# Interface mutations in a nanobody designed against a Cryptosporidium thioredoxin family protein

The target was a thioredoxin family protein from Cryptosporidium, possibly represented here by a single domain: MSIYTLYKLRAFQKYFKYCGNTFNISYRLFITKIKKESELDNLVNKGKLTVVQYGAEWCGPCRNLKLLLNNLSGEYPNINFAYVDIDKLPALAESLGISSIPLVRIVKDKNLIDSIIGCNIESIKDCINKQI

The starting binder was a nanobody (VHH) of 121 residues: QVQLQESGGGLVQAGGSLRLSCAASRSTSVGWTMNWYRQPPGMQRELVATIASDGDTNYADSVKGRFTISRDRARNTVYLQMNSLKPEDTGVYYCNAALRWALNPEEYNYWGQGTQVTVSS

The predicted pose of the binder on its target:
């Protein structure tokens, strides 16, 4: 068994255990990928609670958090979940003072509710539950 | 860092109008507010008008119905149209950009140099 095969088996087992039925989940995204600043502006102005993750493709923890938030979005269908790739929208990331990733901002009625650094899904859930 | 430059101030007779402009060195749309403050002679600086990223506006009671804040997103410019000016509107007018999403508001709070508005009776 090669080192790559062992690595893939361990990553697959972790992914399967973590996500439950991952073969059925990986295909469906409830998270809005923000392609331009106006999309984020429009989303946060709809009066719903909005959870925005900032990340990048090279960021392993960002990818893990994105999967966690996608699963979480299924528990909260009345909440907007969004993703901003800071490499694809660098002017926006700079304007918003993004200095570390992963970062999650929770916004309601255009106002910042909380800013959560890192892959802390429990803090994100706690913040959401206090607002609904 | 946001650099702000005001223009359009001057001397005007009561009842007259002025339009102030504030050019920003970069986009400040989502998460930011653009604001006009004024400092009357011998008094503290006070908020006059604010505009949010979605175009939502708010005004001080003393200027409601007379002043209009607006923006040109393409030019990164905010305007203050001041109509029916009164001597009590005299002061230095400052443009301000603030990131409302910042946990430390002082870190992302930028001011222009100000422009003088003088309303003679």
């Amino acid at each position: 068994m090669s080192i790559y095969t062992l690595y893939k088996l361990r990553a697959f087992q972790k992914y399967f255990k973590y996500c439950g039925n991952t073969f059925n989940i990986s295909y469906r995204l409830f998270i809005t990928k923000i392609k331009k600043e106006s999309e984020l502006d429009n989303l946060v102005n709809k009066g719903k609670l909005t959870v925005v993750q900032y990340g990048a493709e090279w960021c392993g923890p960002c990818r893990n958090l994105k999967l966690l938030l996608n699963n979480l979005s299924g528990e909260y269908p009345n909440i907007n979940f969004a993703y901003v790739d800071i490499d694809k929208l660098p002017a926006l990331a700079e304007s918003l003072g993004i200095s570390s990733i992963p970062l999650v901002r929770i916004v309601k009625d255009k106002n910042l509710i909380d800013s959560i650094i890192g892959c802390n899904i429990e803090s994100i859930k706690d913040c959401i539950n206090k607002q609904i | 860092q946001v650099q702000l430059q005001e223009s359009g101030g001057g001397l005007v007779q009561a009842g007259g109008s002025l339009r102030l402009s504030c050019a920003a060195s970069r986009s400040t749309s989502v998460g930011w507010t653009m604001n006009w403050y004024r400092q009357p002679p011998g008094m503290q600086r006070e908020l006059v008008a604010t505009i949010a990223s979605d175009g939502d506006t708010n005004y001080a009671d003393s200027v409601k119905g007379r002043f209009t804040i607006s923006r040109d997103r393409a030019r990164n410019t905010v305007y203050l149209q001041m109509n029916s000016l009164k001597p009590e509107d005299t002061g230095v007018y400052y443009c301000n950009a603030a990131l409302r999403w910042a946990l430390n508001p002082e870190e992302y709070n930028y001011w222009g140099q100000g422009t003088q508005v003088t309303v003679s009776s």

The site on the target included the helical residues Glu37, Leu40, Asp41, Val44 and Asn45, together with a second helical stretch from Leu92 to Leu96. Beside them lay the strand residues Arg105, Val107, Asn111, Leu112 and Ser115, and the loop residues Gly97 and Lys110. All three of the nanobody's binding loops, CDR1, CDR2 and CDR3, reached this surface. Numbering is sequential along each chain and follows no antibody scheme.

None of these nanobodies was made or assayed, so every structure and every effect on binding is a prediction. Each variant was built on, and compared with, the best design up to that point, called the baseline.

## 1. Gly31→Val

The first mutation placed a branched side chain at Gly31, a CDR1 residue that had no consistent contact with the target. The variant underperformed in silico and was set aside. It could not be placed on the target with confidence, and no lost contact explained why. Glycine permits backbone angles that valine disfavors, so the mutation may have distorted the loop between Val30 and Trp32, both of which did touch the target.

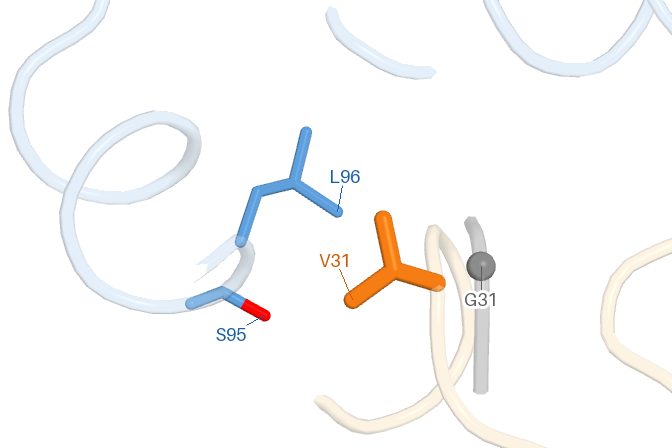
Gly31→Val near target Ser95 and Leu96, with the old residue in gray, the new one in orange and the target's residues in blue. These views use one predicted model apiece and draw its polar contacts as dashes; the text goes by what most predictions agree on, which may be fewer bonds.

## 2. Ser53→Asn

In CDR2, Ser53 formed a hydrogen bond with the target's Asp41 and was replaced by asparagine. This variant was predicted to bind better and became the baseline. Asn53 kept the bond to Asp41. Elsewhere in the binder, Trp101 gained contact with target Leu40, while Ser29 lost a hydrogen bond to target Glu37. An amide reaches farther than a serine hydroxyl and may have met the carboxylate at a more comfortable distance, letting the nanobody settle differently.

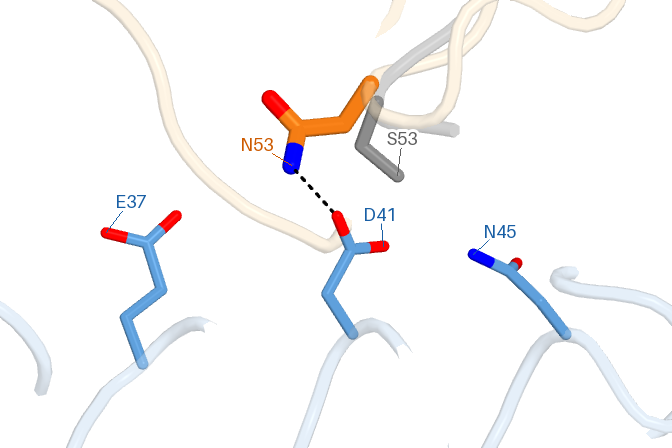
Ser53→Asn beside target Glu37, Asp41 and Asn45.

## 3. Ala52→Tyr

The neighboring CDR2 residue, Ala52, rested against the target's Lys110 and was changed to tyrosine. The result outperformed the baseline in silico, and Tyr52 was carried forward alongside Asn53. The tyrosine also lay against Lys110, and the binder's Asp56 now made close contact with that lysine too. An aromatic ring offers a broad face to the hydrocarbon stem of a lysine, and it probably helped hold this one near the acidic residues of CDR2.

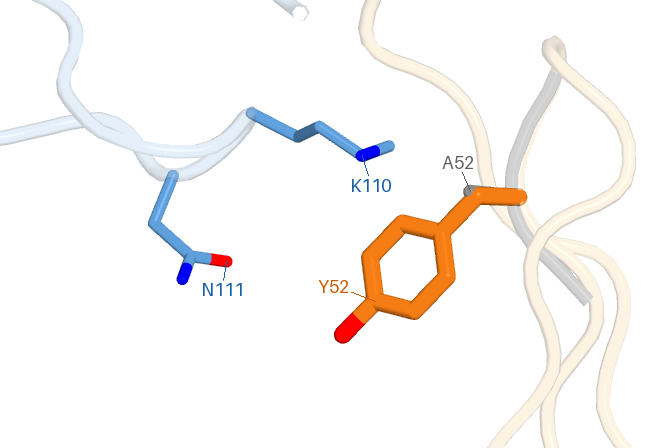
Ala52→Tyr with target Lys110 and Asn111.

## 4. Val30→Phe

Val30 of CDR1 was exchanged for phenylalanine. The valine had nestled against target Glu37, Leu40 and Asp41, with its backbone hydrogen-bonded to Glu37. Predicted binding was far worse, and the mutation was rejected. No reliable arrangement of the complex emerged. Both residues are hydrophobic, which pointed to size or shape as the problem: the ring probably could not fit against the helix without pushing the loop away and breaking the backbone bond.

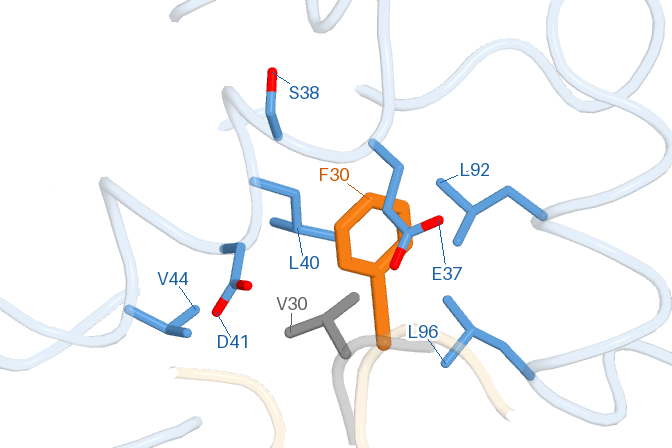
Val30→Phe among target residues including Glu37, Leu40, Asp41 and Leu96.

## 5. Leu103→Gly

In CDR3, Leu103 lay across the target's Ser115 and Ile117, and mutation to glycine removed its side chain. The variant underperformed by a wide margin in silico, so leucine was retained. Gly103 only grazed target Leu112, and the binder's Trp101 lost its packing against Arg105 and Leu112. The leucine therefore seemed both to cover part of the target and to steady the nearby tryptophan. The added flexibility of glycine may have loosened the loop further.

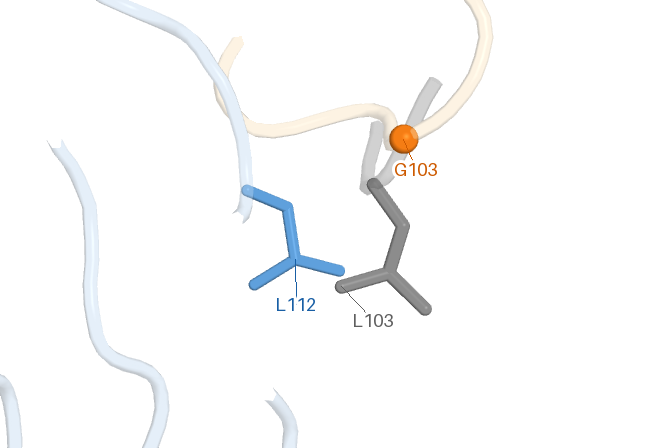
Leu103→Gly next to target Leu112.

## 6. Asn53→Arg

Position 53 was revisited, with arginine replacing the asparagine that hydrogen-bonded to target Asp41. The variant was predicted to bind much worse, and Asn53 stayed. The complex no longer had a well-defined geometry. A positive charge might appear to suit Asp41 and the nearby Glu37, but a salt bridge also requires room and the proper distance. Serine and asparagine had both been accommodated, suggesting that arginine was too long for the space.

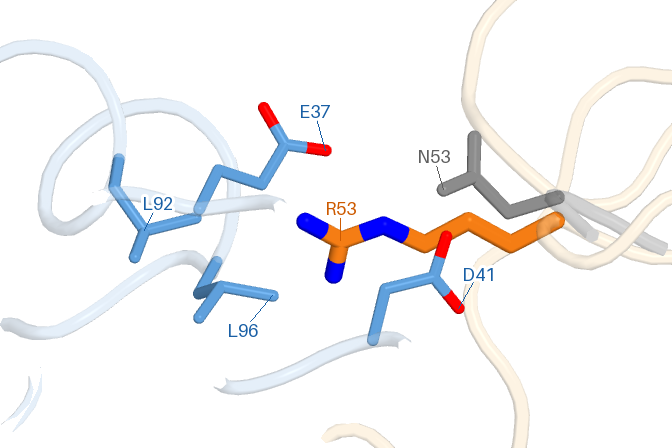
Asn53→Arg with target Glu37, Asp41, Leu92 and Leu96.

## 7. Ser29→Met

Ser29, in CDR1, touched target Glu37 and formed a hydrogen bond with target Ser95. With methionine in its place, the design fell far below the baseline in silico and was discarded. Its position on the target became uncertain. Methionine has no hydroxyl with which to reproduce the serine's hydrogen bonding, and its long side chain may have crowded the gap between the two helical stretches.

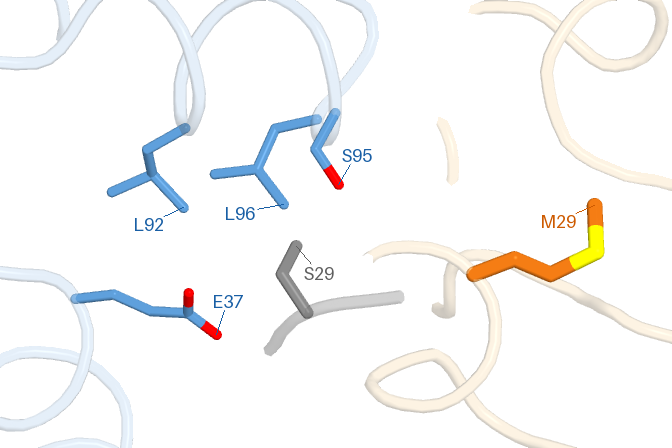
Ser29→Met near target Glu37, Leu92, Ser95 and Leu96.

## 8. Asp54→Leu

Asp54 of CDR2 sat against the target's Asn45 and Lys110, making a hydrogen bond with the former and a salt bridge with the latter. It was mutated to leucine. The prediction was for much worse binding, and the baseline stood. No credible binding mode was found. Leucine resembles aspartate in its branching but can form neither interaction, so the likely cause was the loss of the carboxylate between two polar partners.

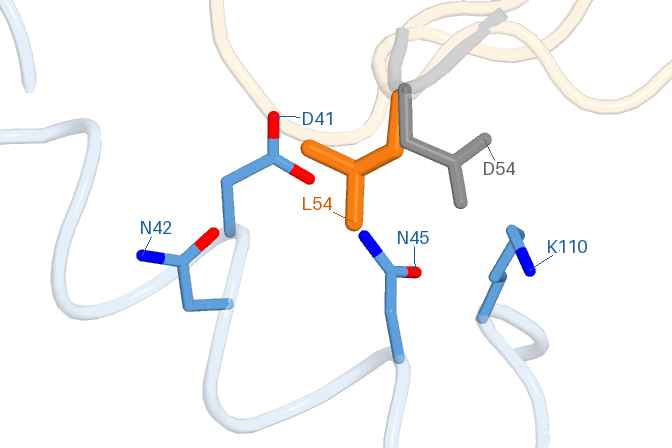
Asp54→Leu with target Asp41, Asn42, Asn45 and Lys110.

## 9. Asp54→Tyr

Tyrosine was then substituted for the same aspartate, the partner of target Asn45 and Lys110. This variant also underperformed severely in silico and was dropped. It had no dependable placement on the target. Although tyrosine can form hydrogen bonds, its hydroxyl is uncharged and lies much farther from the backbone. An aromatic ring had suited Lys110 from position 52, but here it came at the cost of a salt bridge.

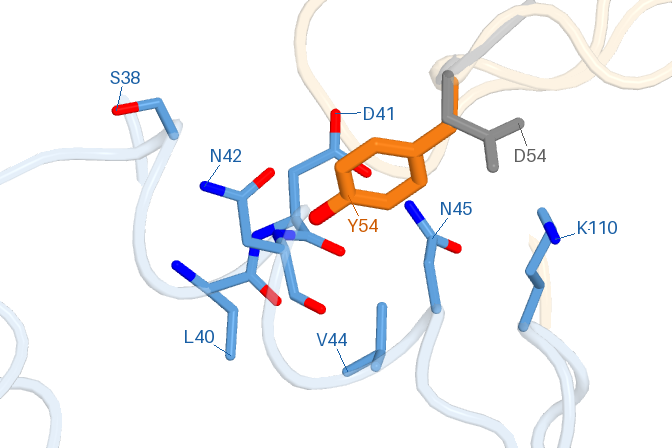
Asp54→Tyr among target residues including Asp41, Val44, Asn45 and Lys110.

## 10. Asp54→Ser

Serine offered a small, polar replacement for Asp54 and its bonds to target Asn45 and Lys110. Again the design was predicted to bind far worse, and aspartate was kept. The complex could not be modelled convincingly. Since serine is unlikely to cause crowding, bulk alone could not account for the results at this position. Leucine, tyrosine and serine all lack a negative charge, making the carboxylate the most plausible requirement.

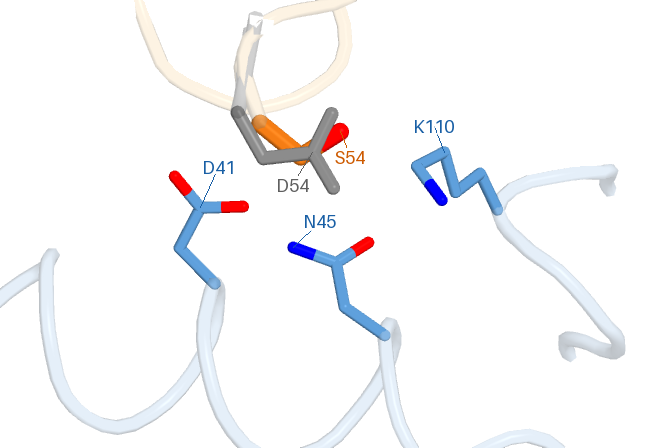
Asp54→Ser beside target Asp41, Asn45 and Lys110.

## 11. Leu99→Arg

Leu99 of CDR3, which made a hydrophobic contact with the target's Leu96, was changed to arginine. In silico the variant underperformed heavily, and it was not pursued. The nanobody's orientation on the target was left unresolved. The mutation probably brought a charged group against a nonpolar patch, where it would have to shed water without gaining a partner. Target Glu94 lay in the vicinity but apparently offered no adequate compensation.

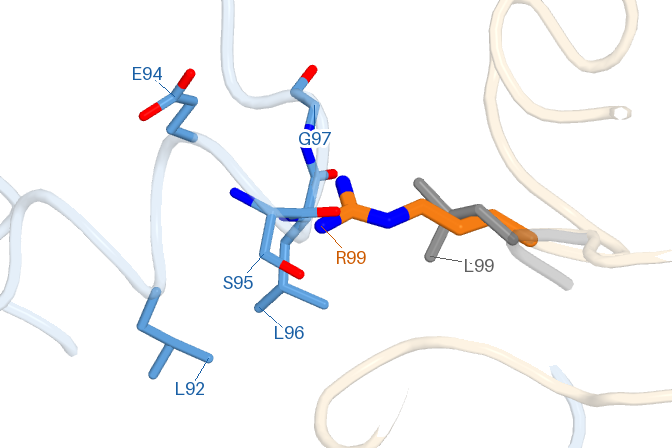
Leu99→Arg near target Glu94, Ser95, Leu96 and Gly97.

## 12. Trp32→Asn

Trp32 of CDR1 was hydrogen-bonded to target Ser95, including its backbone, and was replaced with asparagine. Much worse binding was predicted, leaving the baseline unchanged. The variant adopted no trustworthy position on the target. Asparagine can donate hydrogen bonds, but it is far shorter than tryptophan. It may have been unable to reach Ser95, or to fill the space the indole ring had occupied.

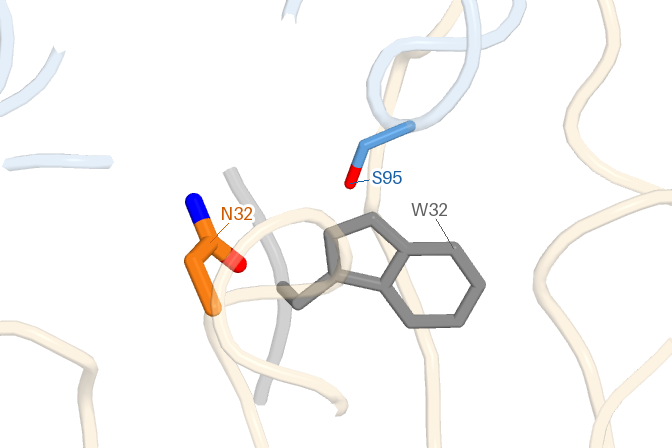
Trp32→Asn opposite target Ser95.

## 13. Trp32→Phe

Phenylalanine was next put in place of Trp32, keeping an aromatic ring at the position that had bonded to target Ser95. The design underperformed greatly in silico, so tryptophan remained. Once more, the structure of the complex was indeterminate. Phenylalanine lacks the indole NH, whereas asparagine had supplied a donor without the ring. Together, the variants suggested a need for both features: a donor held at the proper distance by a large, rigid side chain.

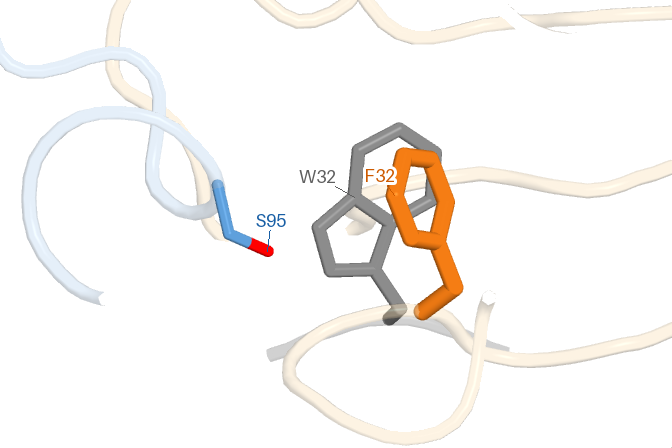
Trp32→Phe opposite target Ser95.

## 14. Ser29→Thr

At position 29, threonine replaced the serine that touched target Glu37 and hydrogen-bonded to target Ser95. The variant was predicted to bind better and was adopted as the baseline. Thr29 preserved both interactions and also packed against Leu92 and Ser95. Unlike methionine, threonine retains the hydroxyl and adds only a methyl group, which probably filled a small space without displacing the loop.

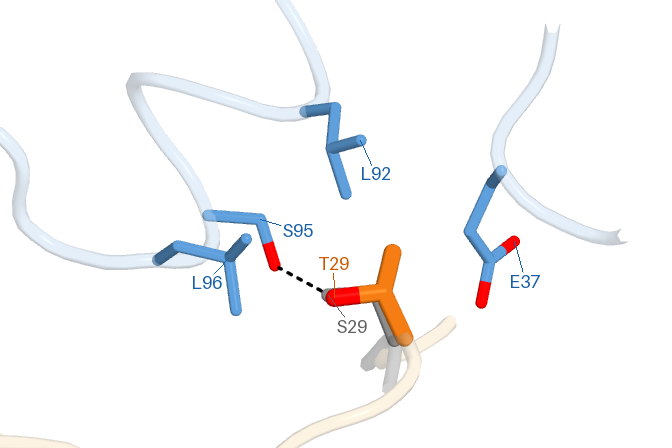
Ser29→Thr with target Glu37, Leu92, Ser95 and Leu96.

## 15. Leu99→Lys

In the design carrying Thr29, lysine was substituted for Leu99, which still leaned on target Leu96. Predicted binding was far worse than that of the baseline, and leucine was kept. No convincing complex was obtained. Lysine is slimmer than arginine but fared similarly, consistent with the view that a long, positively charged side chain was a poor match for this hydrophobic contact.

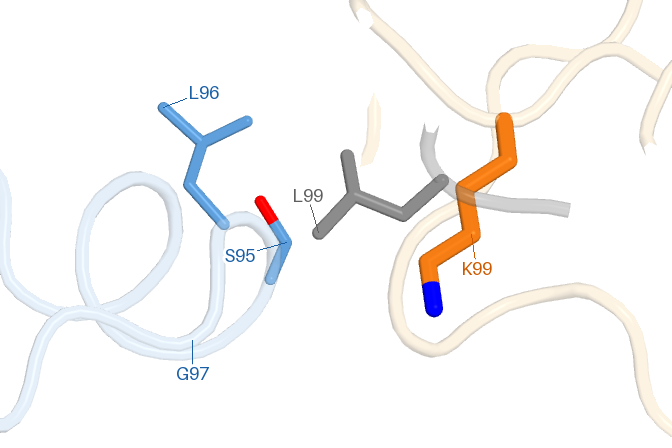
Leu99→Lys near target Ser95, Leu96 and Gly97.

## The resulting design and the preferences of the site

The best design overall was variant 14, which combined Ser53→Asn, Ala52→Tyr and Ser29→Thr: QVQLQESGGGLVQAGGSLRLSCAASRSTTVGWTMNWYRQPPGMQRELVATIYNDGDTNYADSVKGRFTISRDRARNTVYLQMNSLKPEDTGVYYCNAALRWALNPEEYNYWGQGTQVTVSS

It far outperformed the starting nanobody in silico, although its modelled interface carried only moderate confidence.

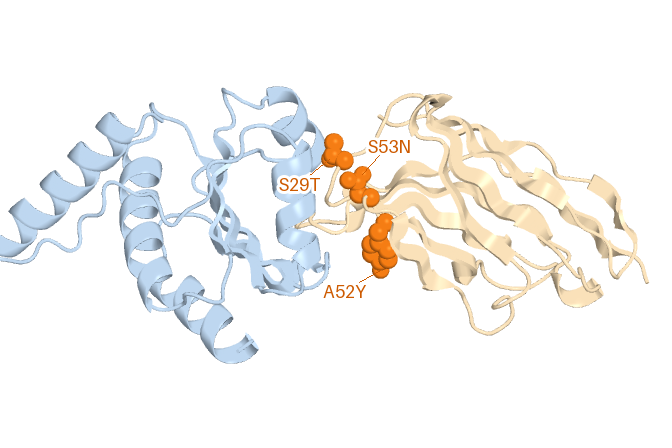
The final complex, with the target in pale blue, the binder in pale orange and the side chains that differ from the start as orange spheres.

In CDR1, the predictions favored compact side chains against the target's helices: threonine at position 29 to bond with Ser95 and touch Leu92, and valine at position 30 against Leu40 and Asp41. They also favored glycine at position 31 and tryptophan at position 32 as a donor to Ser95.

In CDR2, they favored polar complementarity. Asn53 bonded to target Glu37 and Asp41 in the final model, while Tyr52, Asp54 and Asp56 gathered around target Lys110. Asp54, which also bonded to Asn45, tolerated none of the replacements tried.

CDR3 supplied most of the hydrophobic contact, with Leu99 on target Leu96, Leu103 on Ser115, and Trp101 against Leu40, Val44, Leu96, Arg105, Val107 and Leu112. Trp101 was never mutated, so its importance was inferred from its contacts alone.

The predictions disfavored long or bulky side chains at positions 29, 30 and 53, a positive charge at position 99, and loss of the Asp54 carboxylate, the Trp32 indole or the Leu103 side chain. The mutations they favored preserved a residue's existing contact and extended the side chain where there appeared to be room.